The target was the transposase InsH N-terminal domain-containing protein from Bacillota.

Target sequence: MLQRYQEDRRHIETTVKIDDLVPEDHLVRKLEKAIDFSFIYDMVKDLYSPDHGRPSLDPVVLFKMYLIRYIFGIRSMRETVEQIRTNVAYRWFLGLSLHDPVPHHSTPSKNYTRRFAGTDVFQKIFSRILEEAFQHGLVDPSVVFVDSTHVKASANKRKFTTEMAEVEAKAYQDELEKEIERDRIAHGKSPLPPENDKKKTRNQSQ

Starting binder sequence: MNLEEMTLKEVIIEYKTLRFERAYQIMEYQDIVFDSSSREERREARREIRELRREIKEVYAYLLERIEREE

The two are predicted to dock like this:
């Protein structure tokens, strides 16, 4: 039986939960499980004055917007907001219902200027988020420098991202070995012999 | 900064710091490239992005060379 395209279905009202619309294997769900964003509140509390009455954007939402832009390689905050507006997975990740307004594209940069400029707090928070995502294997190192002009230099892009992944894999291995050793000491176990002593002196990036 | 006076771990940390600082600066210039009505502002922003990426690549290349020498 031939089925015909039916545009009238666009106007049907229905009740849904956003949680039901986001696949369980979607990257945003993996990010939410892997990263505890609540540390952000402690790091910014002195930058958000309780005495000034203007409501501010939730800093977790702010950093999640930057994370979406960075991980999915979106070229601007204006484009990021446009994608969030129509992407149920992004709304889910930000804690926005279908009826909630998406923050204006200028809000992140205005918030940065008002609260973070002249400090290293933004960079520390964003770096920690990216490190945790990388440690859980949730970021593709090849997306670190994607922009709209990279299409013309795809061969150079692949070489650059391969080199970045190599450095980050080495740093991840070193950091994991440190965490295993701390956990063994906390449980009263002997240190493991190093897999290769020369490797311990080499790679310390995330 | 003098990278040759740093340990390998310190160079890795400085590279990560630089990378994330330049990533934020790149994102700010990208907003100008997308949003500005001024052709000259967009052109200058693209030039700044290329320079920021060059700086990151230079420190990264030094890091890789340093890693290979300490094997």
């Amino acid at each position: 039986m031939l089925q015909r395209y039916q545009e009238d279905r666009r106007h049907i009202e229905t009740t849904v939960k956003i949680d039901d619309l986001v696949p369980e294997d979607h990257l945003v769900r993996k990010l939410e499980k892997a990263i505890d964003f609540s540390f952000i509140y402690d790091m910014v509390k002195d930058l958000y004055s309780p005495d000034h009455g203007r409501p501010s954007l939730d800093p977790v939402v702010l950093f999640k917007m930057y994370l979406i832009r960075y991980i999915f390689g979106i070229r601007s905050m204006r484009e990021t907001v446009e994608q969030i507006r129509t992407n149920v997975a992004y709304r889910w990740f930000l804690g926005l219902s279908l009826h909630d307004p998406v923050p204006h594209h200028s809000t992140p940069s205005k918030n940065y200027t008002r609260r973070f400029a002249g400090t290293d707090v933004f960079q520390k928070i964003f770096s920690r988020i990216l490190e945790e995502a990388f440690q859980h294997g949730l970021v593709d190192p090849s997306v670190v420098f994607v922009d709209s002009t990279h299409v013309k230099a795809s061969a150079n892009k692949r070489k650059f991202t391969t080199e970045m992944a190599e450095v980050e894999a080495k740093a991840y291995q070193d950091e994991l070995e440190k965490e295993i050793e701390r956990d063994r000491i906390a449980h009263g176990k002997s240190p493991l012999p190093p897999e290769n002593d020369k490797k311990k002196t080499r790679n310390q990036s995330q | 900064m003098n990278l040759e006076e740093m340990t390998l771990k310190e160079v890795i940390i400085e590279y990560k710091t630089l990378r994330f600082e330049r990533a934020y600066q790149i994102m700010e210039y990208q907003d100008i490239v997308f949003d500005s009505s001024s052709r000259e502002e967009r052109r200058e922003a693209r030039r700044e992005i290329r320079e920021l990426r060059r700086e990151i690549k230079e420190v990264y290349a030094y890091l890789l060379e340093r890693i290979e020498r300490e094997e």

All structures and binding effects described here were predicted by computation, and none was measured.

Trial 1 combined Y24H and D35S in the binder's first helix. Y24 had packed against target Y66, Y112 and F122, and D35 had formed a salt bridge with target R78. The pair was predicted to weaken binding, so the starting design was kept. The variant could not be placed reliably. A smaller, more polar ring and the missing negative charge may both have contributed.

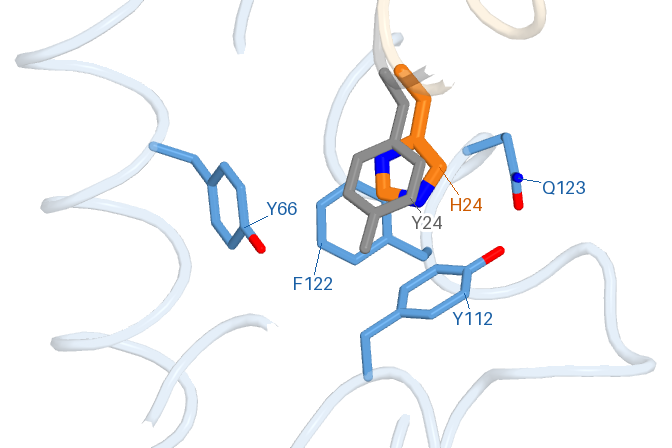
Y24H is shown near target Y66, Y112 and F122, with the old side chain gray, the new one orange and target residues blue. Only one of the repeated predictions is pictured each time, with dashes for its possible hydrogen bonds; a bond that most other predictions lack is treated as absent in the text.

Trial 2 changed the same tyrosine with Y24I and added F34R, replacing a first-helix ring that lay against target R75 and S76. Computed binding went down sharply, and no dependable pose emerged. Isoleucine may have fitted the target's aromatic cluster poorly, while arginine could have been repelled by target R75.

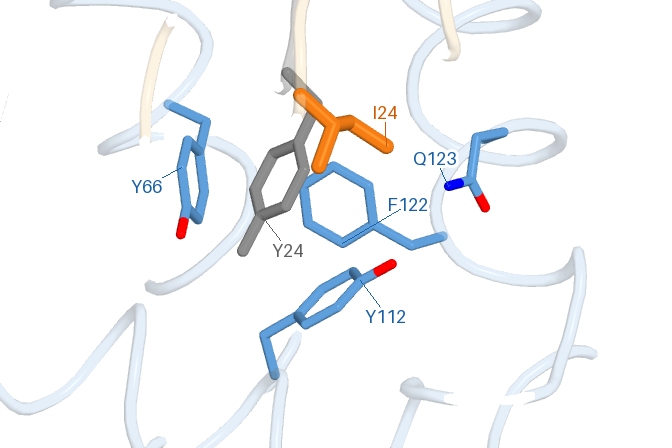
Y24I is overlaid on the earlier pose beside target Y66, Y112 and F122.

In trial 3, Y24K at the aromatic cluster accompanied Y60F in the second helix, where the tyrosine had touched target F160 and M164. These substitutions were predicted to diminish binding, and the binder's position became uncertain. Placing a charge among aromatic rings seemed more disruptive than removing a hydroxyl, although the two effects were not separated.

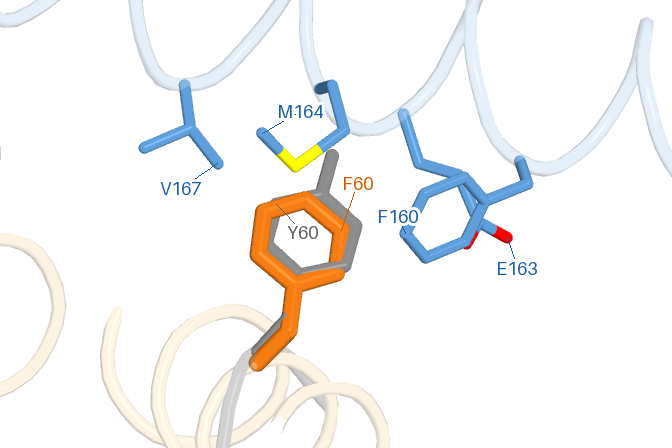
Y60F is overlaid on the earlier pose near target F160, E163 and M164.

Trial 4 made I12K and K16V in the first helix. I12 had no steady partner, whereas K16 formed a salt bridge with target E131. Computed binding was essentially unchanged, and the starting design stayed. In a shifted pose, K12 also lacked a partner and V16 met target F134. That nonpolar contact may have offset the lost salt bridge.

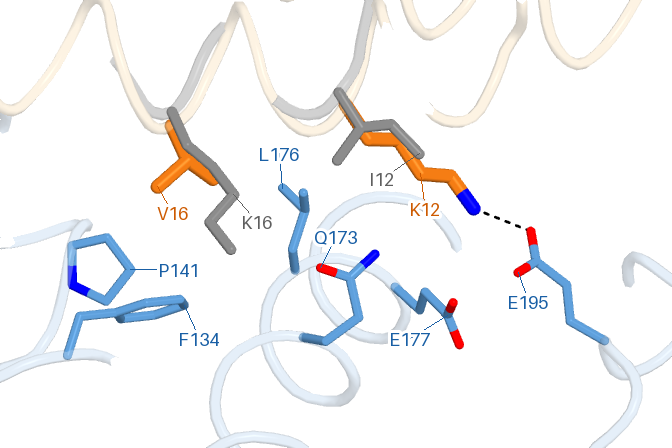
I12K and K16V are shown with target residues including F134 and P141.

Trial 5 paired M27Y with F34R. M27, in the first helix, had nestled against target Y66, R69 and F126 with a backbone hydrogen bond to R69, while F34 had rested on target R75 and S76. The combination was predicted to weaken binding greatly, leaving no trustworthy arrangement to inspect. A rigid tyrosine may have crowded the methionine site, but F34R had now appeared in two large losses and was also suspect.

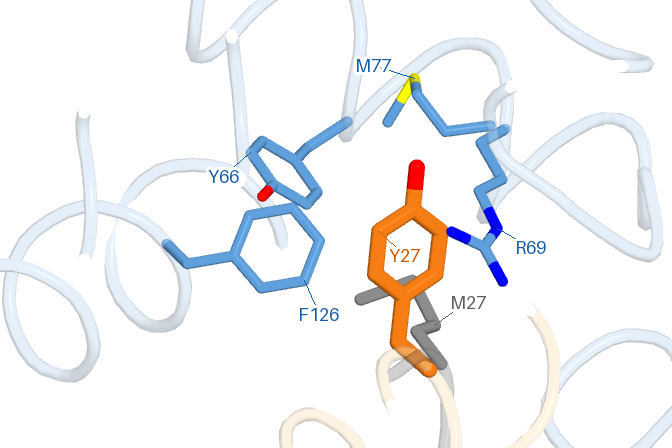
M27Y is overlaid on the earlier pose among target Y66, R69, M77 and F126.

Trial 6 introduced I12L, at a position without steady contact, and E71Q, at the binder's C-terminal residue, which had grazed target K200. Computed binding went up, making this the best design so far. The pose shifted, with L12 against target V167 and E168 and binder L8 and K9 reaching target A171. Q71 only brushed target K200. Leucine's shape plausibly suited this target helix, although its effect was not isolated.

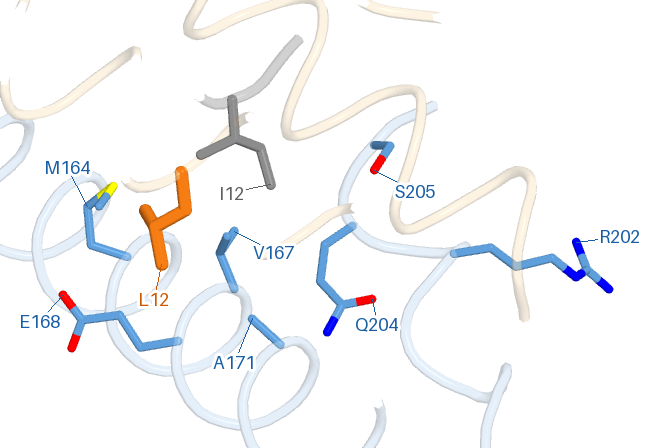
I12L is shown beside target M164, V167, E168 and A171.

Trial 7 tested L12N and Y60R. L12 had lain against target V167 and E168, while Y60 had touched target F145, F160 and M164 and hydrogen-bonded to E163. The pair was predicted to diminish binding. N12 barely reached target A165, R60 kept only target F160, and the packing of binder L8 and K9 on target A171 disappeared. Polar replacements probably covered this largely nonpolar surface less well.

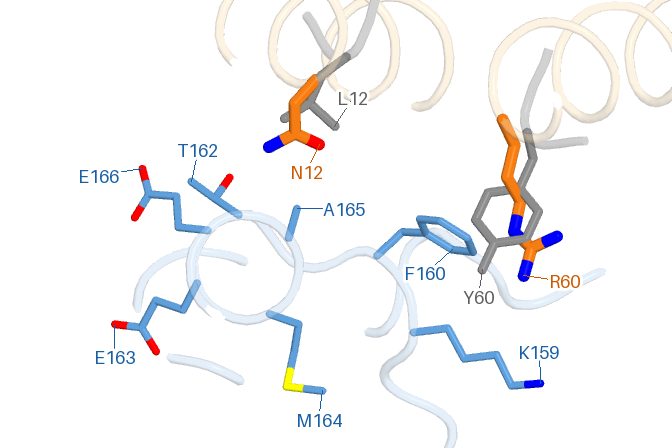
Y60R and L12N are shown with target F160, E163, M164 and A165.

Trial 8 combined R53N in the second helix with Q71T at the terminus, where the old residues had only skimmed target V144 and K200, respectively. Computed binding went down steeply, and the complex could not be modelled with confidence. Such faint contacts did not explain the loss.

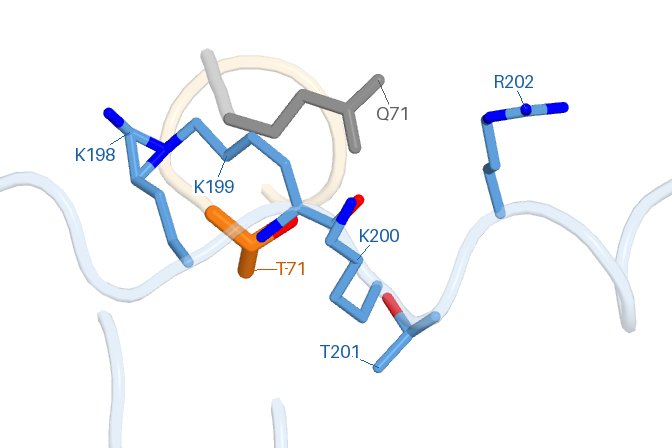
Q71T is overlaid on the earlier pose near target K199, K200 and T201.

Trial 9 altered two loop residues through T7D and Q71W. T7 had made glancing contact with target K178, as Q71 had with target K200. The substitutions were predicted to weaken binding. W71 settled against target K170 and K199, but the pose moved and binder L8 and K9 lost packing contacts. The new tryptophan contacts may not have made up for those losses.

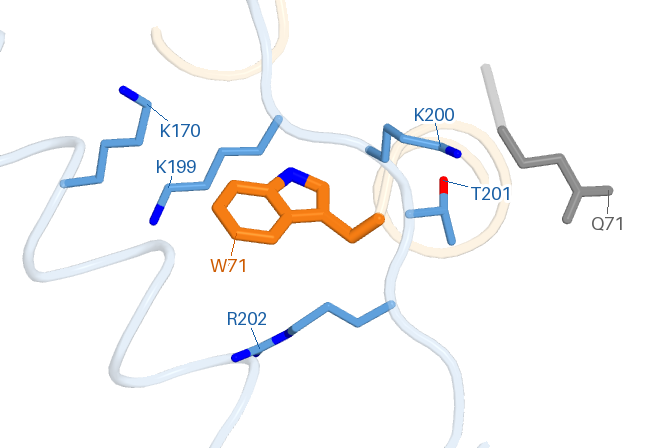
Q71W is shown with target K170, K199 and K200.

Trial 10 made Y24F and M27E. Y24 had contacted target Y66, Y112 and F122, and M27 had contacted target Y66, R69 and F126. Computed binding went down by a wide margin, with no reliable placement. Burying glutamate among aromatic rings was a likely cost, even near target R69, though the lost tyrosine hydroxyl could also have mattered.

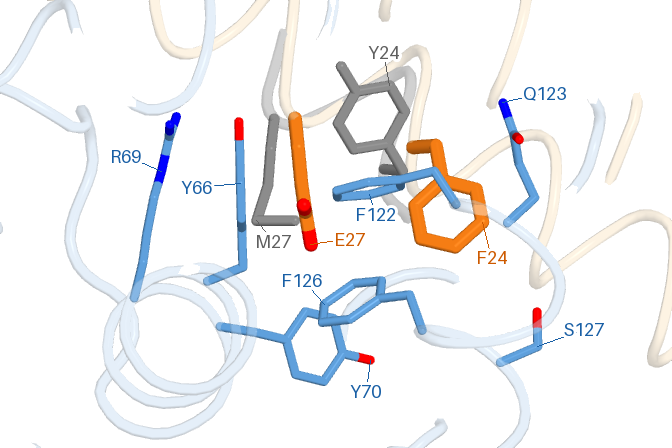
M27E and Y24F are overlaid on the earlier pose among target Y66, R69, F122 and F126.

Trial 11 replaced the same methionine through M27L and added K57R in the second helix, where lysine had leaned on target F145. Together they were predicted to diminish binding. L27 kept its contacts with target R69 but lacked those with Y66 and F126, and R57 had no steady partner in the shifted pose. Branched leucine may have filled the site less well than flexible methionine.

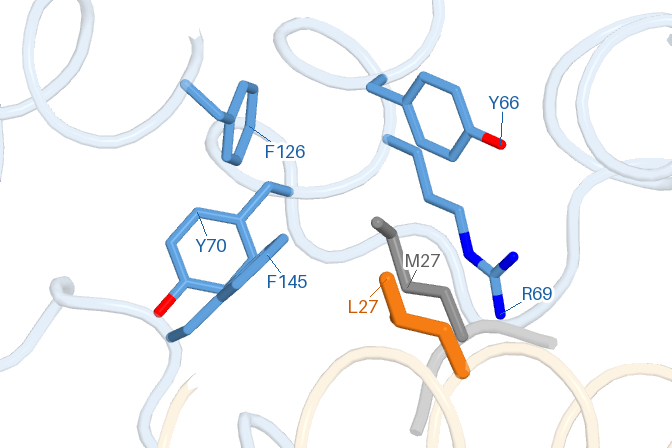
M27L is shown among target Y66, R69, Y70 and F126.

Trial 12 paired K57R with R19S in the first helix. R19 had formed a salt bridge with target E131, and K57 had touched target F145. This combination was predicted to boost binding greatly, and both substitutions were carried forward. R57 retained the F145 contact. S19 packed against target P141 and hydrogen-bonded to its backbone, binder Y15 and F20 also reached P141, and binder K16 met target F134. Removing the bulky guanidinium group at position 19 may have let the helix settle there, although a contribution from R57 remained possible.

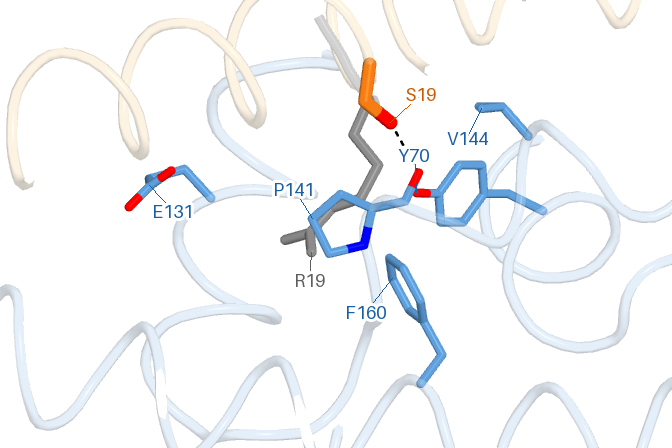
R19S is shown near target E131, P141 and V144.

Trial 13 introduced D35R and E55Q. D35 had paired with target R78, whereas E55, in the second helix, had no consistent target contact. Computed binding went down markedly, and no convincing pose was found. The charge reversal probably turned attraction to R78 into repulsion, consistent with the loss when D35S was included in trial 1.

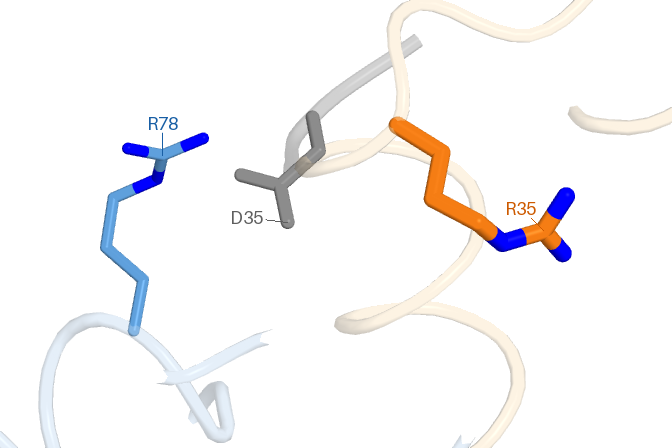
D35R is overlaid on the earlier pose beside target R78.

In trial 14, A23L enlarged a first-helix residue that sat against target Y70 and F126, and E55R reversed a charge with no steady target partner. The pair was predicted to weaken binding severely. L23 touched the same rings and R55 remained unengaged, but the pose shifted, separating binder Y15 from target P141 and F160, and binder K16 from target F134. Leucine may have acted as a wedge, though the charge change could not be excluded.

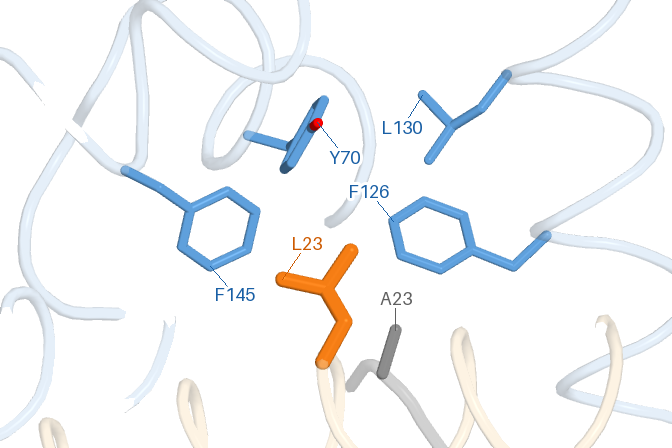
A23L is shown with target Y70, F126, L130 and F145.

Trial 15 made Y15W and S19K in the first helix. Y15 had packed against target P141, F160 and M164, and S19 had hydrogen-bonded to the backbone of P141. The substitutions were predicted to strengthen binding, and the variant became the best design so far. W15 kept the tyrosine's partners and added target S142, while K19 preserved the serine's contacts. As the pose shifted, binder L12 gained target F160 and E163, although some contacts with target V144 and F145 were lost. The larger ring may have covered this patch more fully, but neither substitution was tested alone.

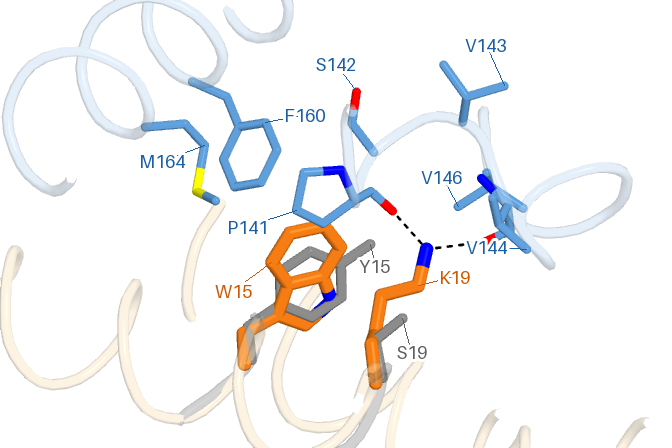
Y15W and S19K are shown with target P141, S142, F160 and M164.

Trial 16 combined I13L in the first helix with Q71H. I13 had rested against target V167, and Q71 against target K159. Computed binding stayed about level, and neither substitution was kept. Neither new residue held a steady contact, and binder L12 and L63 lost target F160. The contacts did not explain why these losses were tolerated.

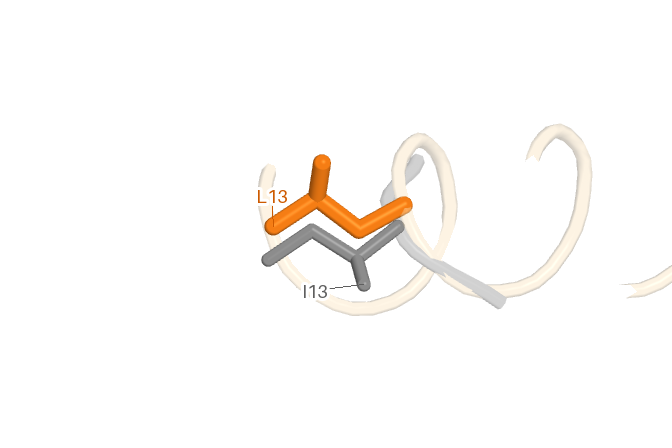
I13L is shown with no target residue close enough to be drawn.

The best design overall came from trial 15 and was predicted to bind far more strongly than the start. It carried I12L, Y15W, R19K (by way of serine), K57R and E71Q.

Final binder sequence: MNLEEMTLKEVLIEWKTLKFERAYQIMEYQDIVFDSSSREERREARREIRELRREIREVYAYLLERIEREQ

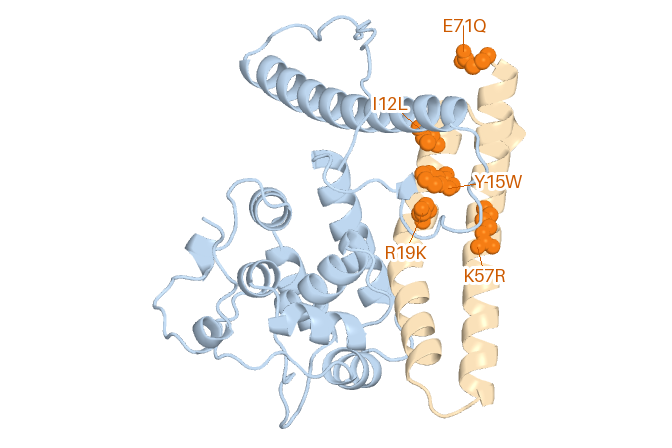
The final complex is shown with the target pale blue, the binder pale orange and the side chains that differ from the start as orange spheres.

The predictions favored an interface carried mainly by the binder's first helix. Its middle matched the target's aromatic surface of Y66, Y70, F122 and F126 with a small A23, an aromatic Y24 and a flexible M27. Further along, acidic D31 and D35 paired with target R69 and R78, and F34 rested against target R75 and S76. Toward the binder's N-terminus, leucine at 12 and large aromatic rings at 15 and 20 covered the surface spanning target F134, P141, F160, M164 and V167, supported by Y60 from the second helix. At binder position 19, the favored designs had serine or lysine hydrogen-bonded to the backbone of target P141.

The predictions disfavored variants that added bulk at binder position 23, replaced Y24 or M27, put arginine at 34 or 35 beside the target's own arginines, or made positions 12 and 60 strongly polar together. Because substitutions always came in pairs, each single-position preference remained an inference.